The target is a Rieske (2Fe-2S) ferredoxin from Pseudomonadota. Its site combines strands carrying several glutamates and a tryptophan with neighbouring loops, and a 78-residue minibinder meets it with two helices. Nothing here is measured: every structure and outcome is a computed prediction.

Target sequence: MEFSMEKNLWKKAIAAGEIGLGEMRSVEIGGVNVAIYNVEGRFYATSNICTHEVAFLTEGWLEGKVIECPLHAGQFDVTTGKGLCAPINCDLQTYAVRIVDQDIQVCLDAVTFD

Starting binder: SPERRREYRRLTREIARLDQQKAEIKRQHQAAKRAAKQSRSSGEKERLEARMARLRAEYRAISRRIRALVARRERLLQ

Co-folded model of the target and the binder:
């Protein structure tokens, strides 16, 4: 008896070479707007939608691991999704990232704790 | 309270004004970055990078002001 195959939602997002150090890009993956950040040579991924206001985080300002939303200067740590400014009470959804054959892949089943 | 609602609206307008200033600074920074990348002169690149640094500092100063106003506004909701 064959069981249903386990779903692994790793999706190719973008070639790693397209996102330079300290840069970020938005990509749509499976209907989700994802922001991908290059922080000192490591890639991280979060939802691209600010949790406080409807705004795209990739239109904001990335400094180190801190992304500042373009509206109201809300800040998040892109490595954890954690909001850094009171009164932000909702953290960003984060997604697992891996590099396969020079492509950044993102897993939509990633779980954020906090 | 009507007084708290009026103050909330005043703070919201000031935050919006500062957000617009930040958006302009970001556009200027992006333009300087593109120009620095395309420049074939090391002197011009150096001047553009100095301009980028000044724009970055200005952006951060406005962001600090906005965060203070946002915190004040949120206290009105408590």
């Amino acid at each position: 008896m064959e069981f249903s195959m386990e779903k692994n939602l790793w999706k190719k997002a973008i070639a790693a070479g397209e996102i330079g150090l300290g840069e970020m890009r938005s990509v749509e993956i499976g209907g989700v707007n994802v922001a991908i950040y290059n922080v000192e040579g490591r890639f991280y991924a979060t939802s691209n939608i600010c949790t406080h206001e409807v705004a795209f985080l990739t239109e904001g300002w990335l400094e180190g691991k801190v992304i500042e939303c373009p509206l109201h200067a809300g800040q998040f740590d892109v490595t954890t999704g954690k909001g850094l400014c009171a009164p932000i009470n909702c953290d960003l959804q984060t997604y697992a990232v891996r590099i396969v054959d020079q492509d950044i892949q993102v897993c939509l089943d990633a779980v954020t704790f906090d | 309270s009507p007084e708290r609602r009026r103050e909330y609206r005043r703070l919201t307008r000031e935050i919006a004004r500062l957000d617009q200033q930040k958006a302009e600074i970001k556009r200027q920074h992006q333009a300087a970055k593109r120009a620095a990348k395309q420049s074939r002169s090391s002197g011009e690149k150096e001047r553009l990078e100095a301009r980028m640094a000044r724009l970055r500092a200005e952006y951060r100063a406005i962001s600090r002001r906005i965060r203070a106003l946002v915190a004040r506004r949120e206290r009105l909701l408590q």

Substitutions are always in the binder, and each mutant is built on and compared with the running best, initially the starting design.

K26Y/R56Q is predicted to be strongly deleterious. On helix 1, K26 hydrogen-bonds to the backbone of target E59 and G60; on helix 2, R56 forms a salt bridge with target E63. Both touch target W61. The mutant cannot be placed reliably. Removing positive charge beside an acidic surface is a plausible cause, though the substitutions cannot be judged separately.

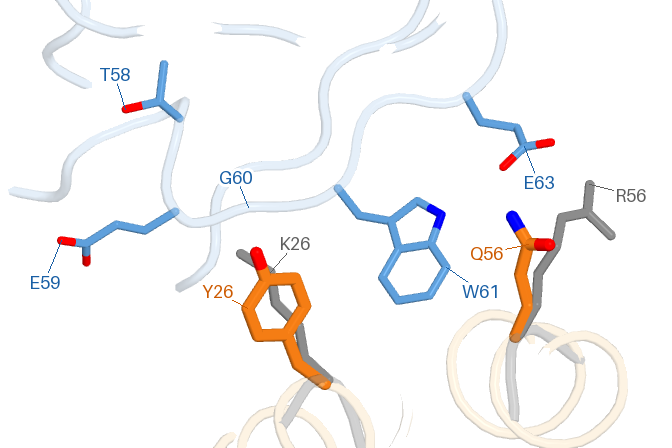
K26Y/R56Q overlaid on the earlier pose near target E59, G60, W61 and E63, with old side chains gray, new ones orange and target residues blue. Dashes in these pictures mark polar contacts in a single prediction; some don't hold up in repeat predictions, and the text doesn't count them.

With V70H, computed binding goes down sharply. V70, on helix 2, rests against target H72 and P87. Histidine adds a hydrogen bond to H72 but leaves P87, while binder I15 and D19 lose their contacts with H72. The larger, polar ring seems to disturb the fit around this loop.

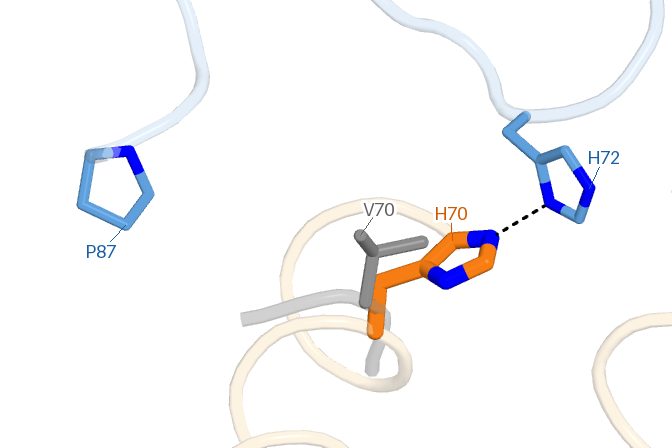
V70H beside target H72 and P87.

R67L ranks far worse. On helix 2, R67 pairs its charge with target E68 and lies along A73 and C85. Leucine offers only nonpolar contact, and no dependable pose emerges.

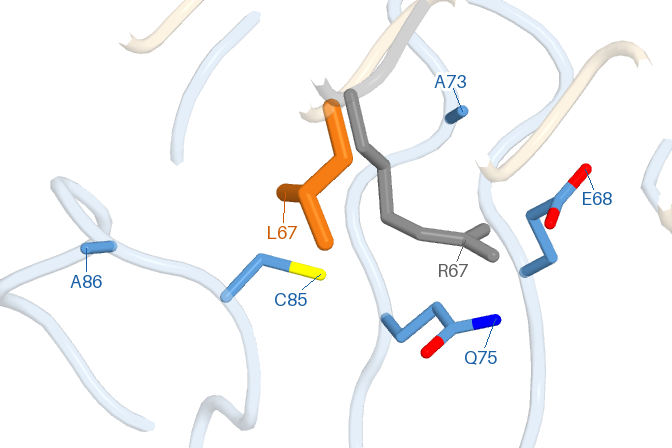
R67L overlaid on the earlier pose near target E68, A73, Q75 and C85.

R67I also comes out far behind in the prediction, again with an uncertain pose. The same result from differently branched hydrophobes suggests that arginine's charge and reach are what matter here.

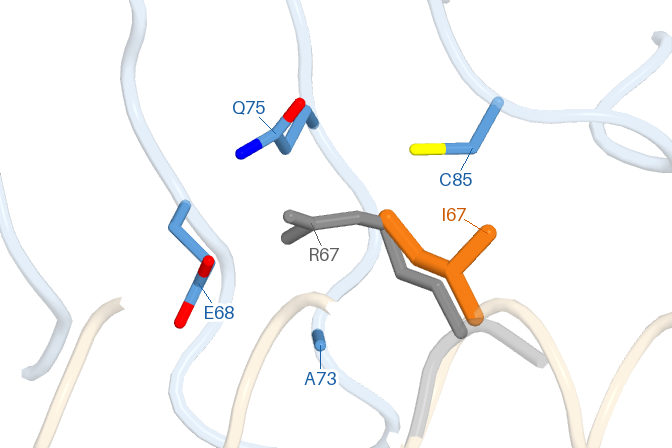
R67I overlaid on the earlier pose near target E68, A73, Q75 and C85.

I15T is predicted to be neutral and is not kept. Threonine touches target H72 from helix 1 as isoleucine does, so this contact apparently needs no large hydrophobe.

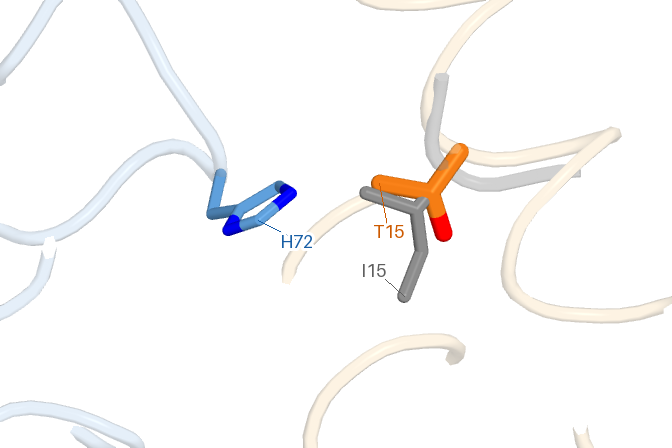
I15T beside target H72.

Y59F/R73Y, both on helix 2, ranks worse. Phenylalanine stays against target W61 but lacks the hydroxyl that bonds to E68, while position 73 only grazes target H72 either way. Binder R60 and E74 gain polar contacts with target E63 and H52, respectively, but binder I15 and D19 let go of the L71–H72 loop. Either substitution could be responsible.

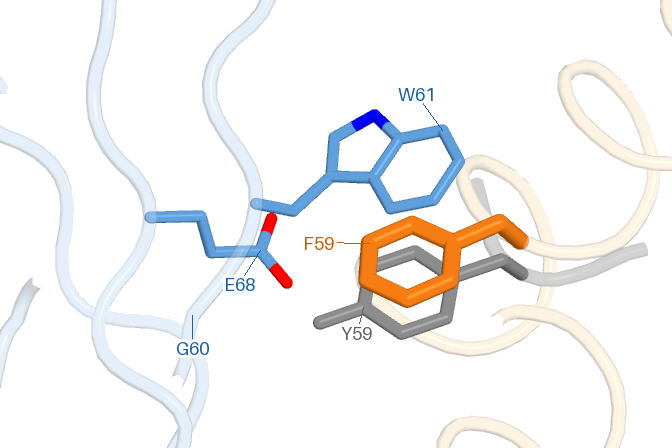
Y59F near target G60, W61 and E68.

K26R is predicted to be beneficial and becomes the running best. Arginine retains lysine's contacts with target E59, G60 and W61 and extends its backbone hydrogen bonding to T58. Its guanidinium group preserves the charge and offers more donors, which likely suits this run of backbone carbonyls.

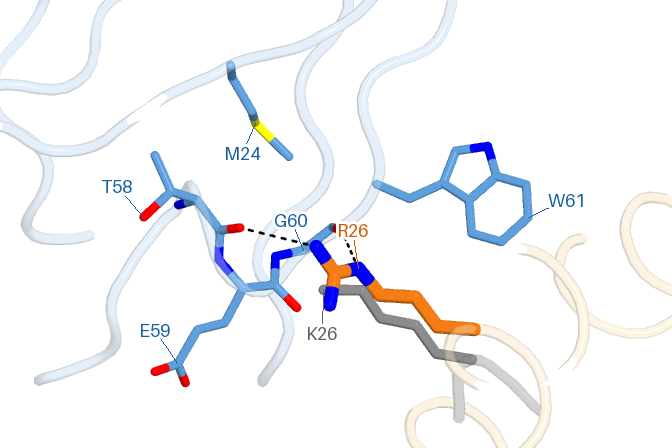
K26R near target T58, E59, G60 and W61.

R60L/R73S comes out ahead in the prediction, and both helix 2 substitutions join K26R in the running best. R60 has no consistent partner, whereas leucine settles against target E63. Serine gives up the marginal contact with target H72, and binder K37 gains a salt bridge to target E23. The added packing may help, but the credit belongs to the pair.

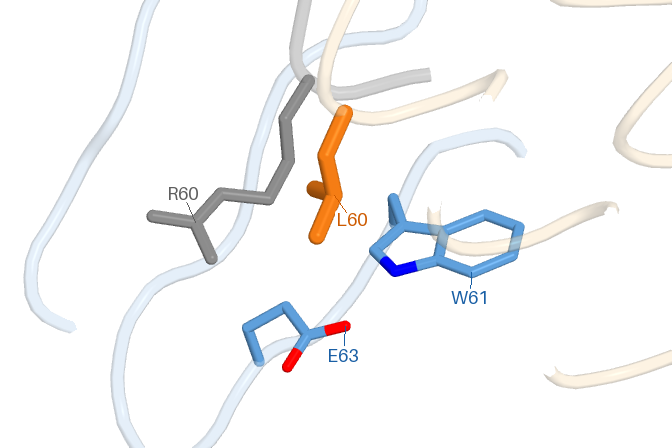
R60L near target W61 and E63.

Computed binding goes down steeply for D19S/R26S, both on helix 1. S19 still touches target L71, but its backbone hydrogen bonding moves from H72 to P70 and L71. Of arginine's contacts, S26 retains only a bond to the target G60 backbone. The binder shifts, forming new contacts but losing others, including the bridge from its K33 to target E23. Losing arginine's reach is a likely, though unisolated, contributor.

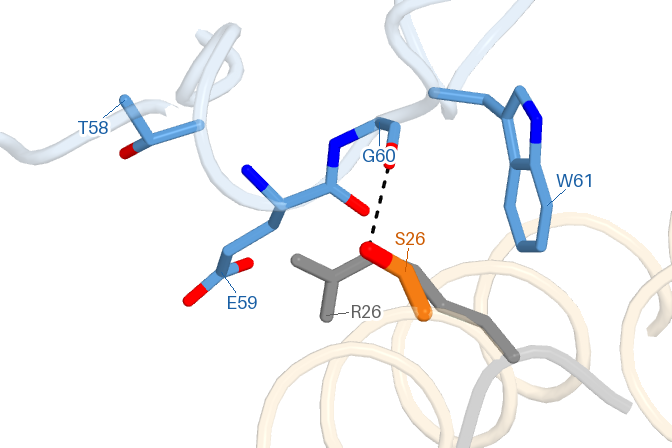
R26S near target T58, E59, G60 and W61.

L48A is predicted to be harmless and is not carried forward. Neither side chain at this helix 2 position makes lasting contact with the target.

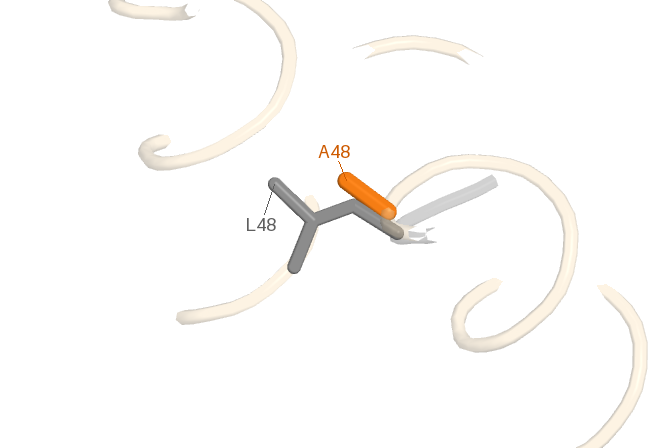
L48A, with no target residue close enough to draw.

K37R ranks about the same, so lysine stays. Either cation bridges from helix 1 to target E23, suggesting that the charge matters more than its carrier. Binder V70 slips off target H72 without evident net cost.

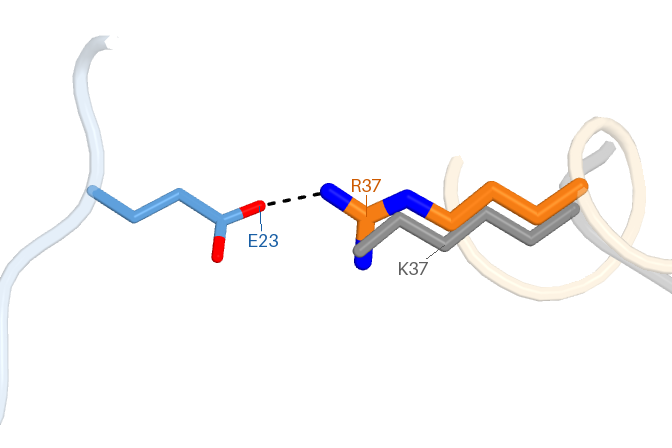
K37R beside target E23.

K33L/E74D is predicted to be harmful. On helix 1, leucine replaces the K33 salt bridge to target E23 with a glancing contact. On helix 2, the shorter aspartate scarcely reaches target P87, which E74 lies against. Both ends of the interface loosen, and either may account for the decline.

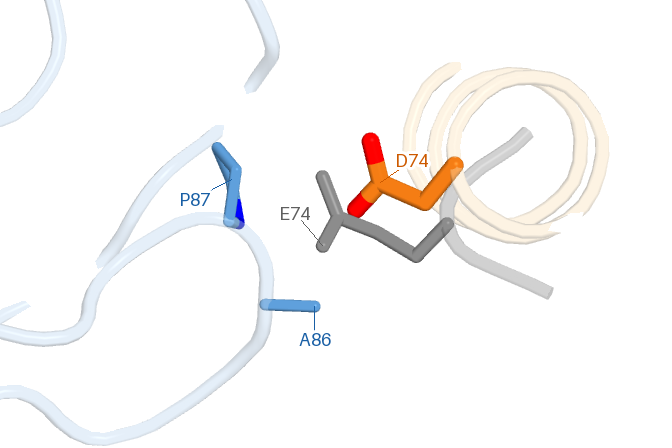
E74D near target A86 and P87.

S63Y comes out far behind in the prediction. The small S63 on helix 2 hydrogen-bonds to target E68, and with tyrosine the complex has no reliable arrangement. Tyrosine also has a hydroxyl, but its ring probably does not fit so close to the target.

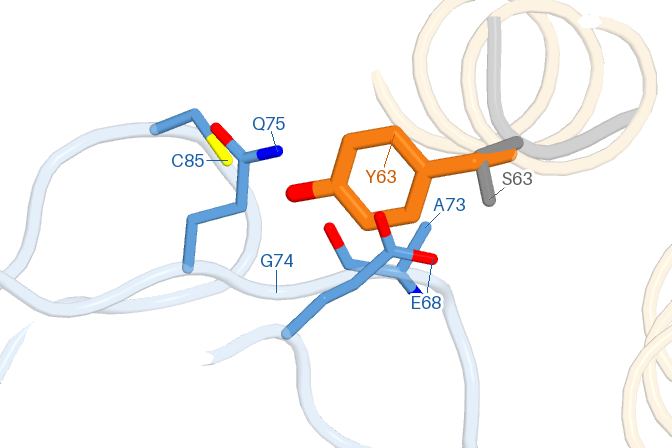
S63Y overlaid on the earlier pose near target E68, A73, Q75 and C85.

With L60V, computed binding goes down. Valine loses leucine's contact with target E63, and binder V70 leaves target A86. Binder Y59 regains a hydrogen bond to target E68, absent in the running best, without making up the difference. Leucine's extra length appears useful.

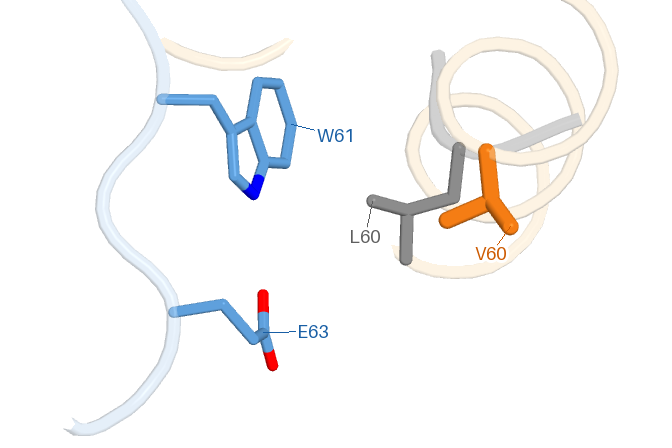
L60V near target W61 and E63.

H29W is predicted to be neutral and is set aside. Both rings lean on target W61 from helix 1, and the larger one finds no additional partner.

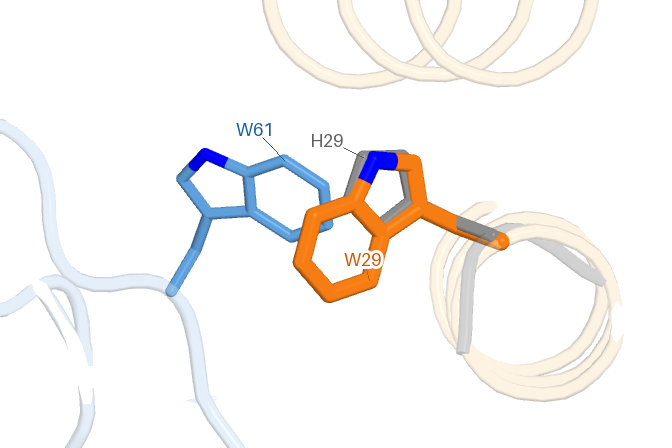
H29W beside target W61.

D19V leaves the ranking essentially unchanged, and aspartate stays. Valine keeps the contact with target L71 but cannot make aspartate's hydrogen bond to the H72 backbone. Binder I15 and V70 also lose contacts, while binder R67 and E74 gain hydrogen bonds to target A73 and H52, respectively, perhaps in compensation.

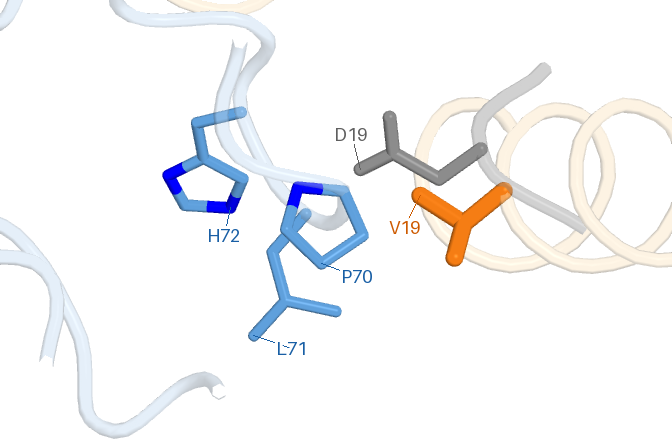
D19V near target P70, L71 and H72.

I66R is predicted to be severely deleterious. I66, on helix 2, sits against target H72 and A73, and arginine leaves the pose unresolved. A long, charged side chain probably has too little room against this loop.

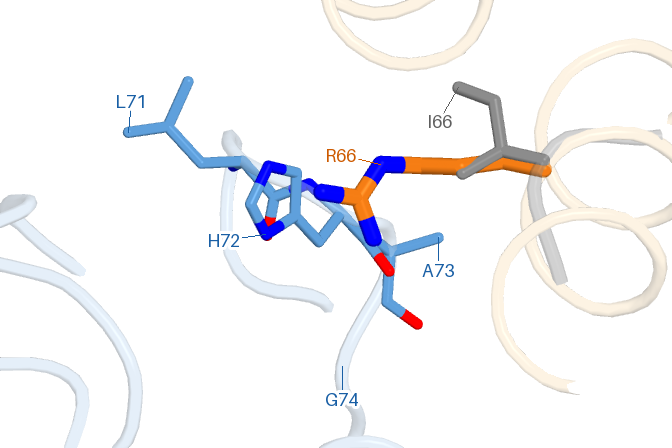
I66R overlaid on the earlier pose near target L71, H72, A73 and G74.

I66S ranks better and becomes the running best. Serine gives up isoleucine's contact with target H72 and only brushes A73. Elsewhere, binder R26 closes on target G60, and binder Y59 both touches and hydrogen-bonds to target E68. Less bulk may let the helices seat better, which would also fit the result with arginine.

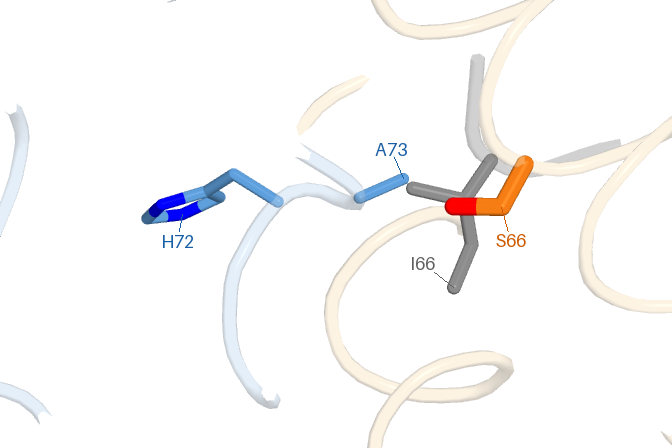
I66S near target H72 and A73.

K22S/S63V ranks far worse. K22 on helix 1 forms a salt bridge with target E68, and S63 donates a hydrogen bond to the same carboxylate. The short serine is unlikely to replace the first, valine cannot supply the second, and no trustworthy pose remains. Their separate costs are unknown.

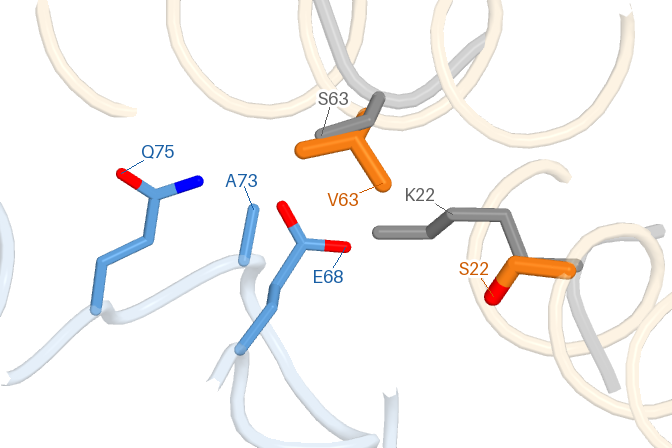
S63V/K22S overlaid on the earlier pose near target E68, A73 and Q75.

The overall best carries K26R/R60L/I66S/R73S. It ranks far better than the start, and its interface is predicted with confidence.

Final binder: SPERRREYRRLTREIARLDQQKAEIRRQHQAAKRAAKQSRSSGEKERLEARMARLRAEYLAISRRSRALVARSERLLQ

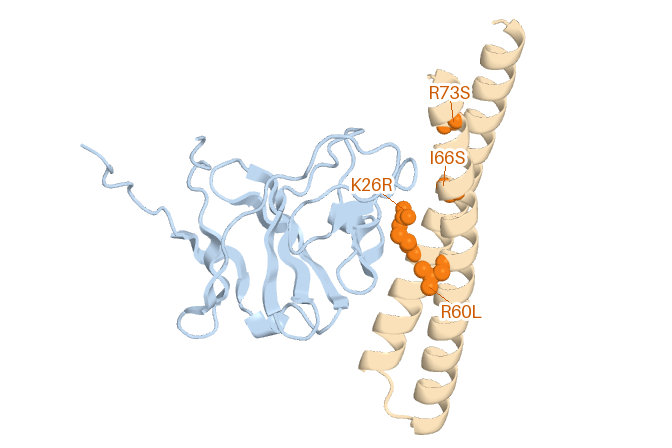
The final complex, with the target pale blue, the binder pale orange and side chains that differ from the start as orange spheres.

The predictions favor a binder that surrounds target E68 with complementary groups: cations at 22 and 67, a small hydroxyl at 63 and tyrosine at 59. Of these, only 63 and 67 are tested alone. Arginine is preferred over lysine at binder 26, where it meets the target backbone around E59. The other acidic partners are target E63, bridged by binder R56, and target E23, bridged by binder 33 and 37, with lysine or arginine serving equally at 37.

For packing, the predictions favor leucine over valine at binder 60 and accept either ring tried at 29, against target W61. Along the target loops holding H72, A73 and P87, they favor compact binder side chains, serine at 66 and valine at 70, while 15 and 19 tolerate some change. The things to avoid are bulk at 63, 66 and 70, a hydrophobe in place of R67, and the removal of positive charges that pair with the target's glutamates.